# Side-chain replacements in a minibinder against dihydroneopterin aldolase

The target was dihydroneopterin aldolase from Chlamydiia.

Target sequence: MLGIVGFKNYRLSCIIGVYPYERKHPQELSIDVCYEIDFALITLSDDLSKAVCYASLAEFCSQVAQEGAYQMLETLAHELVLKLADKFSLHWVKVMIRKEKAISLASCTFVELEYGNRLST

Starting binder: HHHHHLSKAERIARLQRQYERVLRQVVRAQRRINRQRRRGGGRSSSRRRRRQKQRLQRLIAYYRQLRRQLEELLAQ

Modelled complex:
């Protein structure tokens, strides 16, 4: 039995954007991460060492964003899905990144990107 | 009276280990395809990428076969 797990609205602070003030002043991003796991591998053993820790995933997202200091959200999203899949051995992962106050008439701008192969289909 | 039989639990554990190995192979195959695409192309690169994609599809098919076997075993 395959399922999707993850977290929503993880807030982090990083350098993101192209304008001079953006290069100097960290901005808050909100990140959702979800990935596919096989519950048969986890529930049969109930072995924590075989499960991916949500806190470790979230902390790694902060590290990638902060070390990268990217200009575009698209670049951050692209690097994030590849590095998450590699670090945590994920066969499928999706991220959504939201940047608030980028457009006065919108609550946020966002990018959503997935990587890998869903095995449930 | 010393017959060696695999219990249901032992059969499940062996199939789980196969599952784990195949999932790791899927992840590795995906990494290889992604790294080759970044290095650029030529005719030999295109053939290698095609073979790696075919291997990835065979791994996914094998994973799905193993999943069916595990589901059948758990339903017993």
């Amino acid at each position: 039995m395959l399922g999707i797990v993850g977290f929503k609205n993880y807030r982090l602070s990083c350098i993101i954007g192209v304008y001079p003030y953006e290069r100097k002043h960290p901005q808050e991003l909100s990140i959702d991460v979800c990935y596919e796991i096989d519950f048969a591998l986890i529930t049969l053993s109930d072995d924590l060492s075989k499960a991916v820790c949500y806190a470790s995933l979230a902390e790694f997202c902060s590290q990638v964003a902060q070390e990268g200091a990217y200009q575009m959200l698209e670049t951050l999203a692209h690097e994030l899905v590849l590095k998450l899949a590699d670090k945590f051995s994920l066969h499928w992962v999706k991220v959504m990144i939201r940047k608030e106050k980028a457009i006065s008439l919108a609550s946020c701008t966002f990018v959503e990107l997935e990587y890998g192969n869903r095995l449930s289909t | 009276h010393h017959h060696h039989h695999l219990s249901k639990a032992e059969r499940i554990a062996r199939l789980q280990r196969q599952y784990e190995r195949v999932l790791r192979q899927v992840v590795r195959a995906q990494r290889r395809i992604n790294r080759q695409r970044r290095r650029g192309g030529g005719r030999s690169s295109s053939r290698r990428r095609r073979r790696q994609k075919q291997r990835l599809q065979r791994l996914i098919a094998y994973y799905r076969q193993l999943r069916r076997q595990l589901e059948e075993l758990l339903a017993q």

All structures and outcomes here are computational predictions, and none was checked by experiment.

## I12L, E20A, R31Y and R64Y

The mutant combining I12L, E20A, R31Y and R64Y scored below the starting design. Binder E20 and R31 had formed salt bridges with target K50 and D86, which neutral side chains cannot do. Losing them may have hurt, but the mutant could not be placed reliably on the target.

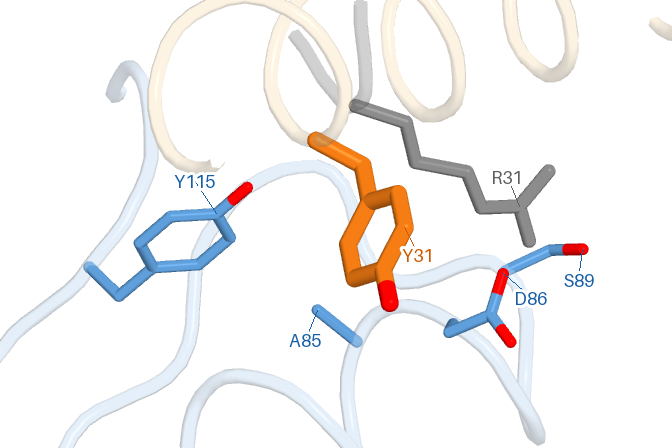
R31Y near target A85, D86, S89 and Y115, with the old side chain gray, the new one orange and target residues blue. Only one of the repeated predictions is pictured each time, with dashes for its possible hydrogen bonds; the description keeps to bonds found in a majority of the models.

## Q30M and N34L

With Q30M and N34L, computed binding went down. Binder Q30 had hydrogen-bonded to target N117, while binder N34 had rested against target L82. No dependable pose emerged, though methionine's lack of an amide for hydrogen bonding is a plausible cause.

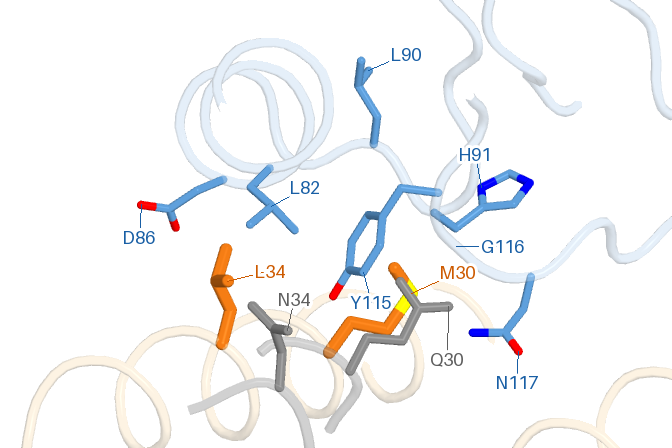
Q30M and N34L among target L82, H91, Y115, G116 and N117.

## Q16L

Q16L increased predicted affinity and was kept. In the binder's first helix, glutamine had lain against target L41 and L44, whereas leucine settled on L44 alone. The benefit probably came from matching a nonpolar side chain to a nonpolar patch.

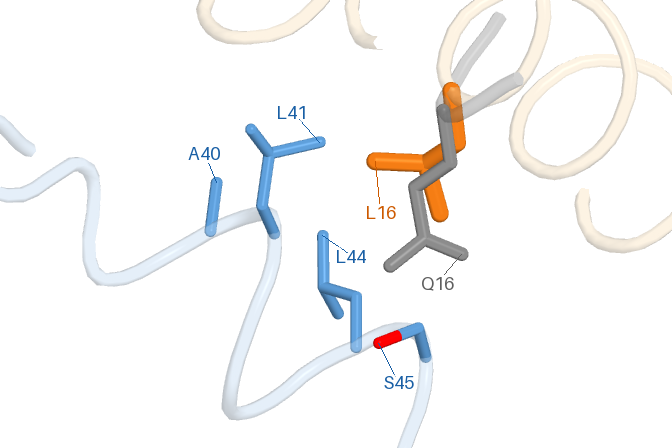
Q16L beside target A40, L41, L44 and S45.

## Q30N

Q30N scored below the best design so far, now the Q16L mutant. There, binder Q30 had hydrogen-bonded to target N117 and the H91 backbone and leaned on G116. Asparagine lost these contacts, keeping a backbone bond to target Y115 and packing there. Its similar but shorter side chain suggests that reach mattered.

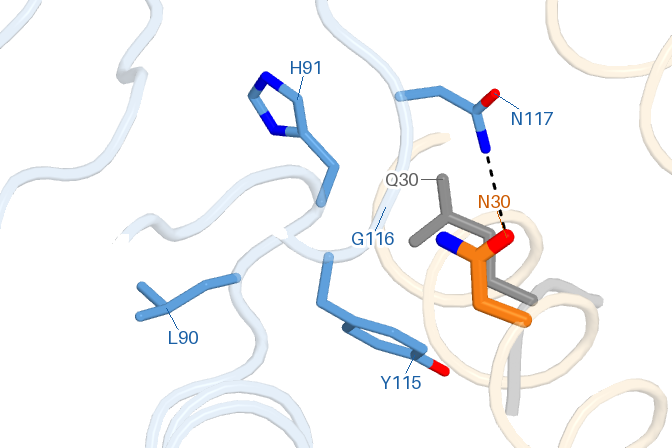
Q30N with target H91, Y115, G116 and N117.

## E20P and L23T

Predicted affinity decreased with E20P and L23T. Proline touched target L41 but gave up the salt bridge to K50, and threonine only grazed target H91, where leucine had sat firmly. Proline also tends to disrupt helices, so either replacement could have been responsible.

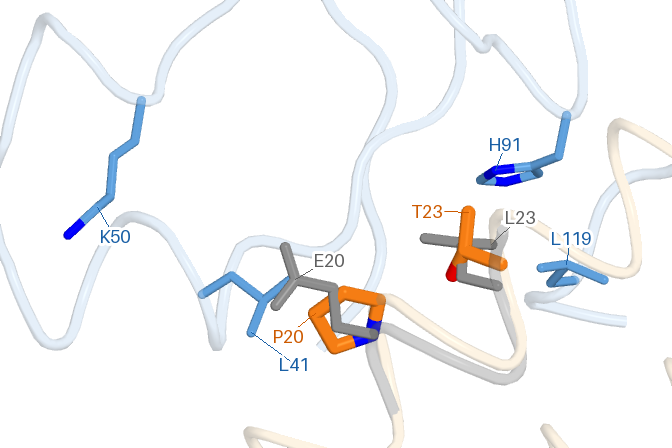
E20P and L23T near target L41, K50, H91 and L119.

## V26I and V27I

V26I and V27I together made computed binding go up, and both were carried forward. Binder V26 had hardly met target H91, whereas I26 reached target L119. Binder I27 added target L90 to valine's contacts with S89 and H91, and binder R64 gained a hydrogen bond to the target's L119 backbone. The larger side chains probably filled spare room.

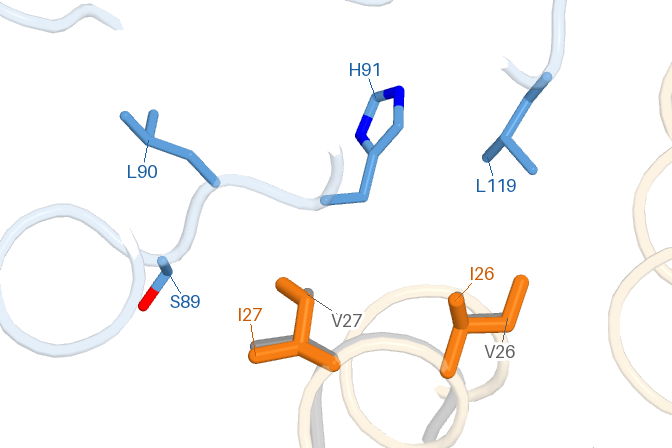
V26I and V27I against target S89, L90, H91 and L119.

## E20D, Q30F, L70I and L74V

The mutant with E20D, Q30F, L70I and L74V scored far below the best design so far. Aspartate preserved the salt bridge to target K50. Phenylalanine lay on target Y115 and G116 without glutamine's hydrogen bonds, and positions 70 and 74 in the binder's second helix both let go of target L44. Polar and nonpolar losses may both have contributed.

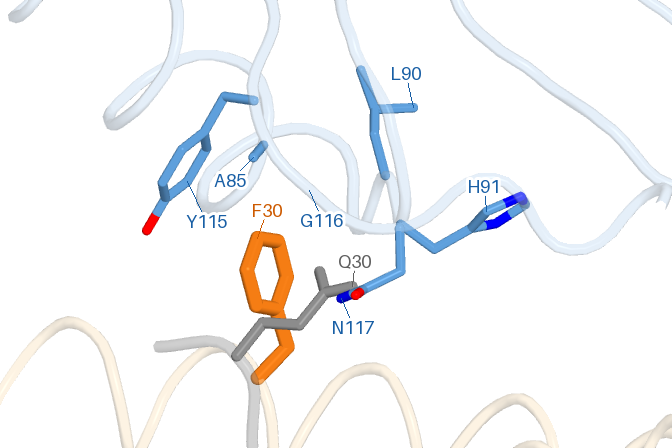
Q30F beside target H91, Y115, G116 and N117.

## H3N

H3N left predicted affinity essentially unchanged and was not retained. Neither residue, in the binder's N-terminal loop, made lasting contact with the target.

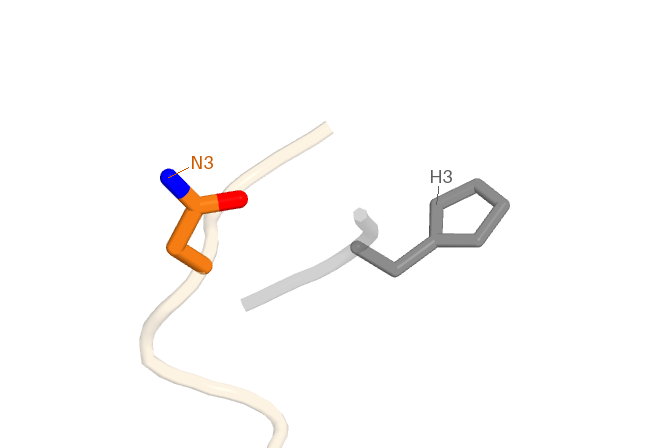
H3N, with the old binder superimposed on the new pose and no target residue near enough to draw.

## L16N and L74H

Computed binding went down with L16N and L74H. Binder L16 had covered target A40, L41 and L44, and binder L74 had also met L44. Neither polar replacement held on to this patch. New polar contacts from binder R31 and R35 to target D86 apparently could not compensate.

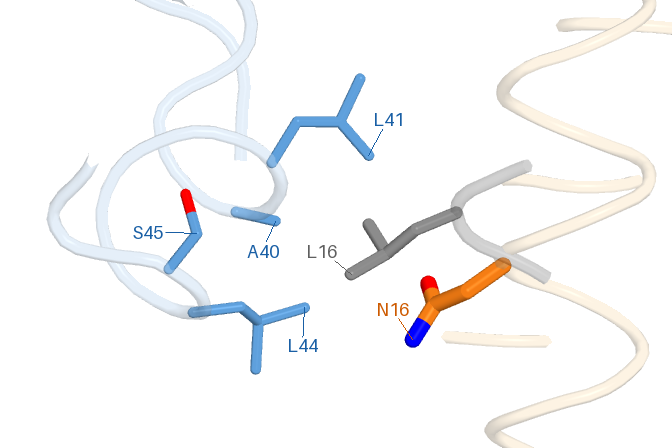
L16N near target A40, L41, L44 and S45.

## L23V, L56A, I60V and R67D

Combining L23V, L56A, I60V and R67D decreased predicted affinity sharply. Binder L23 had packed against target H91, I60 against target N117 and L119, and R67 against target L2. Smaller side chains and a reversed charge may have undone these contacts, but there was no trustworthy pose to confirm it.

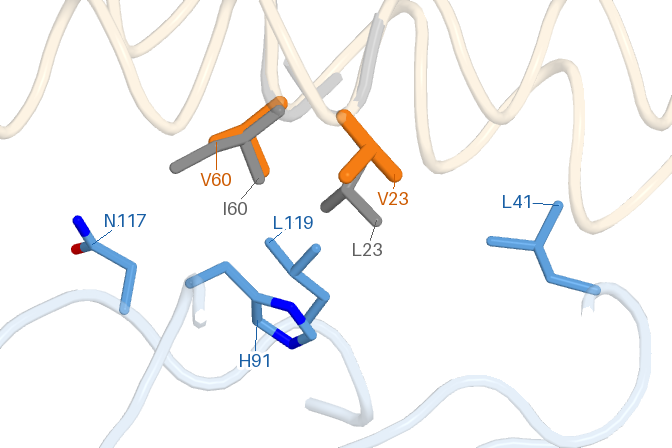
L23V and I60V, overlaid on the earlier design's pose, with target L41, H91, N117 and L119.

## Y19V and R49I

The Y19V and R49I mutant scored above the best design so far and took its place. Valine touched target L41 as tyrosine had, and binder position 49 had no stable contact before or after. Elsewhere, binder R31 gained a hydrogen bond to the target's D86 backbone, binder Y63 met target L2, and binder R67 shifted from target L2 to D38. Contacts at the replaced positions did not explain the gain.

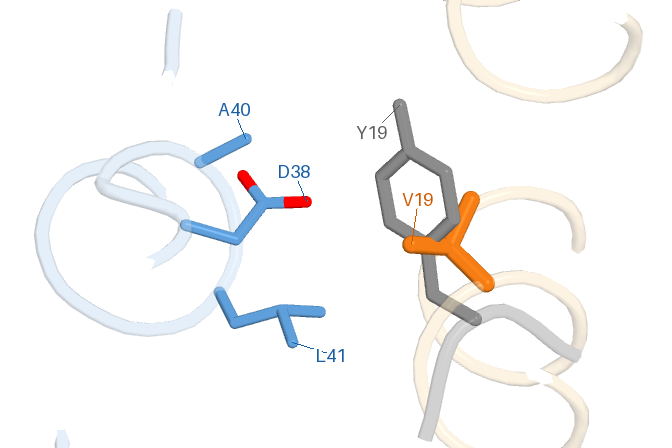
Y19V beside target D38, A40 and L41.

## L23N, I27L, R31Y and Y63N

With L23N, I27L, R31Y and Y63N, computed binding went down steeply. Binder position 23 lost target H91, position 27 lost target L90, and position 31 lost its salt bridge and hydrogen bond to target D86. Binder Y63 had packed against target L2 and L119 and hydrogen-bonded to D38, whereas asparagine merely brushed L119. No single loss could be blamed.

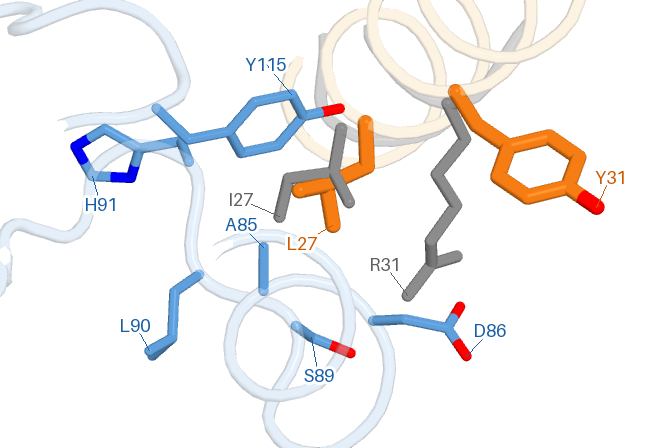
I27L and R31Y among target D86, S89, L90, H91 and Y115.

## A9P

A9P scored about level with the best design so far and was set aside. This position, early in the binder's first helix, had no persistent target contact with either residue.

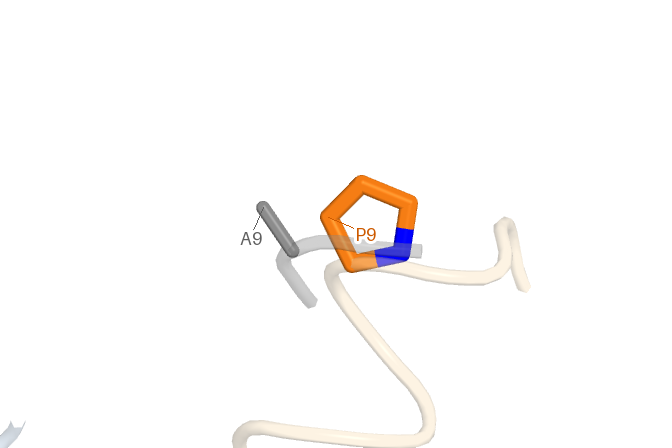
A9P, with no target residue close enough to show.

## L23A, I27N, R31E and L56Y

A large decrease in predicted affinity followed L23A, I27N, R31E and L56Y. The complex could not be modelled with confidence. The mutant probably lost the packing of binder L23 and I27 around target H91, and glutamate at binder position 31 may have repelled target D86, which arginine had attracted.

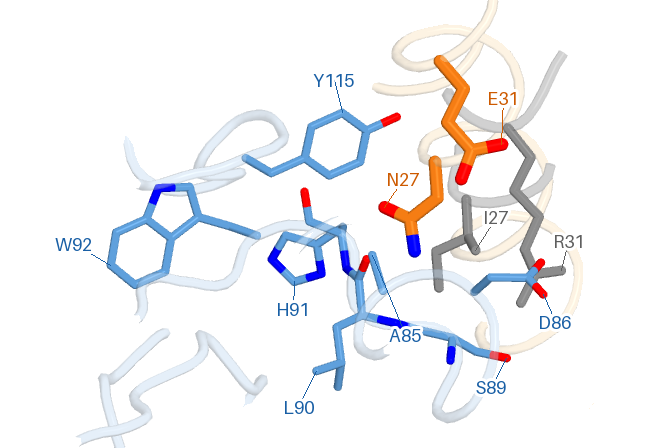
I27N and R31E near target D86, S89, L90 and H91.

## V19L, N34Q, R43S and R48E

Computed binding went up with V19L, N34Q, R43S and R48E, and all four were kept. Binder L19 touched target L41 more lightly than valine had, Q34 stayed on target L82, and binder positions 43 and 48 made no regular contact. The contacts offered no clear reason for the improvement.

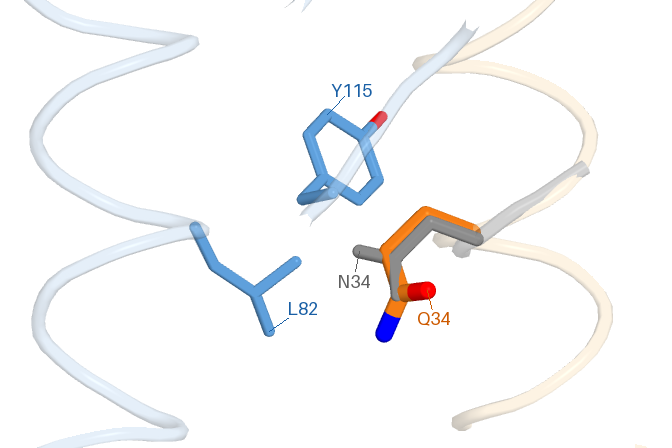
N34Q with target L82 and Y115.

## L56I

L56I made little difference to predicted affinity and was not adopted. Isoleucine, in the second helix, sat more closely against target N117, but binder I26 lost target L119 and binder Q30 lost target G116. Gains and losses may have cancelled.

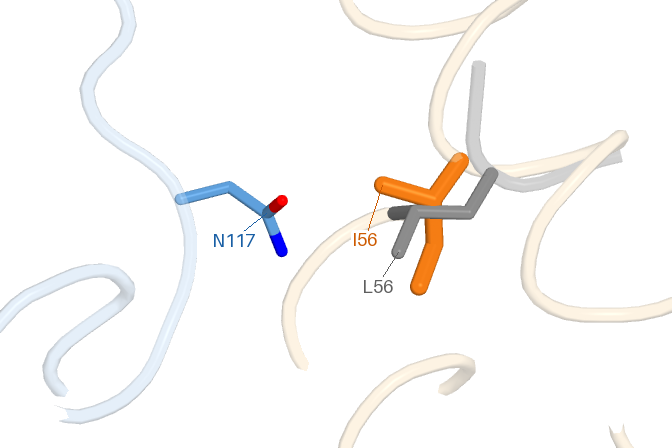
L56I beside target N117.

## R38A and Q52L

With R38A and Q52L, computed binding held about steady, and neither was kept. Alanine removed binder R38's salt bridge to target E79, while binder position 52 stayed out of regular contact. That bridge therefore seemed dispensable.

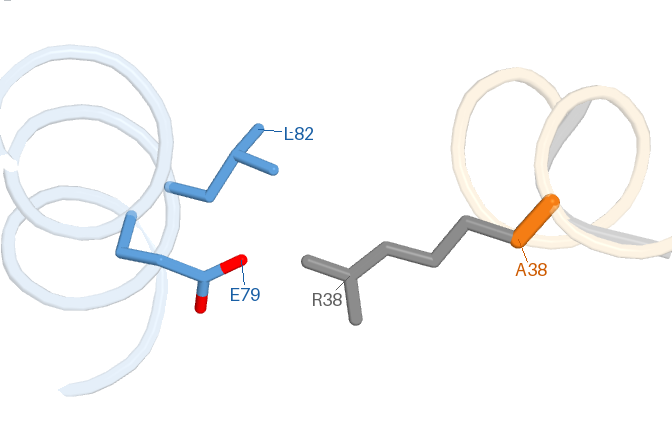
R38A near target E79 and L82.

## Q34N and Q52L

The Q34N and Q52L mutant scored roughly the same as the best design so far, which stayed in place. Asparagine traded packing on target L82 for packing and a hydrogen bond with target Y115, while binder Q30 lost its backbone bond to Y115. The exchange appeared even, and binder L52 again found no partner.

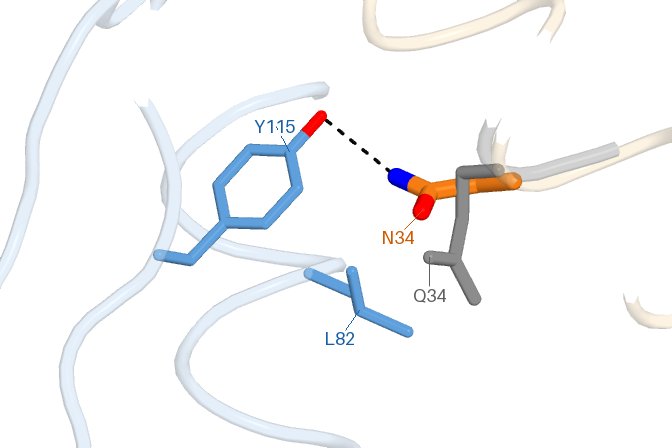
Q34N beside target L82 and Y115.

## L16F, L23E, Q30H and L56G

Predicted affinity decreased greatly with L16F, L23E, Q30H and L56G. No reliable pose was obtained. Possible causes included crowding at target A40 and L44, lost nonpolar packing on target H91, disrupted hydrogen bonds around target N117, and glycine loosening the binder's second helix.

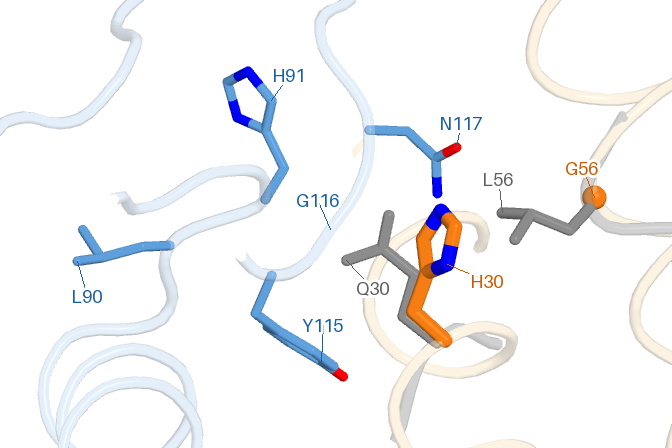
Q30H and L56G, overlaid on the earlier design's pose, with target H91, Y115, G116 and N117.

## The final design and what the predictions favor

The best design overall was the mutant that added V19L, N34Q, R43S and R48E. It scored far above the start, had a confidently predicted interface, and carried Q16L, Y19L, V26I, V27I, N34Q, R43S, R48E and R49I in total.

Final binder: HHHHHLSKAERIARLLRQLERVLRQIIRAQRRIQRQRRRGGGSSSSREIRRQKQRLQRLIAYYRQLRRQLEELLAQ

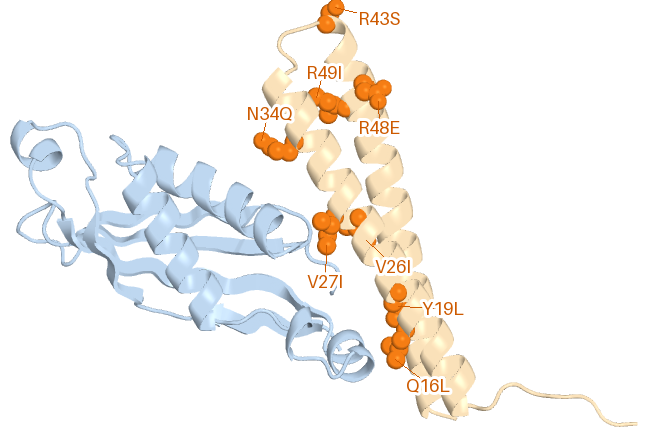
The final complex, with the target pale blue, the binder pale orange and side chains that differ from the start as orange spheres.

The predictions favor aliphatic side chains along the binder's first helix: leucine at 16 for target A40 and L44, leucine at 23 for target H91, and isoleucines at 26 and 27 for target L119 and S89 to H91. At binder position 30, they favor glutamine, whose amide reaches target H91 and N117. The preferences at 16 and 30 rest on single replacements, and the others on combinations.

With that caveat, they also favor keeping binder E20 opposite target K50, R31 opposite target D86, Y63 and R67 at target D38, and I60 and R64 along target N117 to L119. Binder position 34 accepted either amide, and position 38 tolerated alanine.

They disfavor polar or smaller residues at binder positions 16, 23, 27 and 74, shortening or removing the amide side chain at 30, and neutralizing or reversing the charges that face target K50, D86 and D38.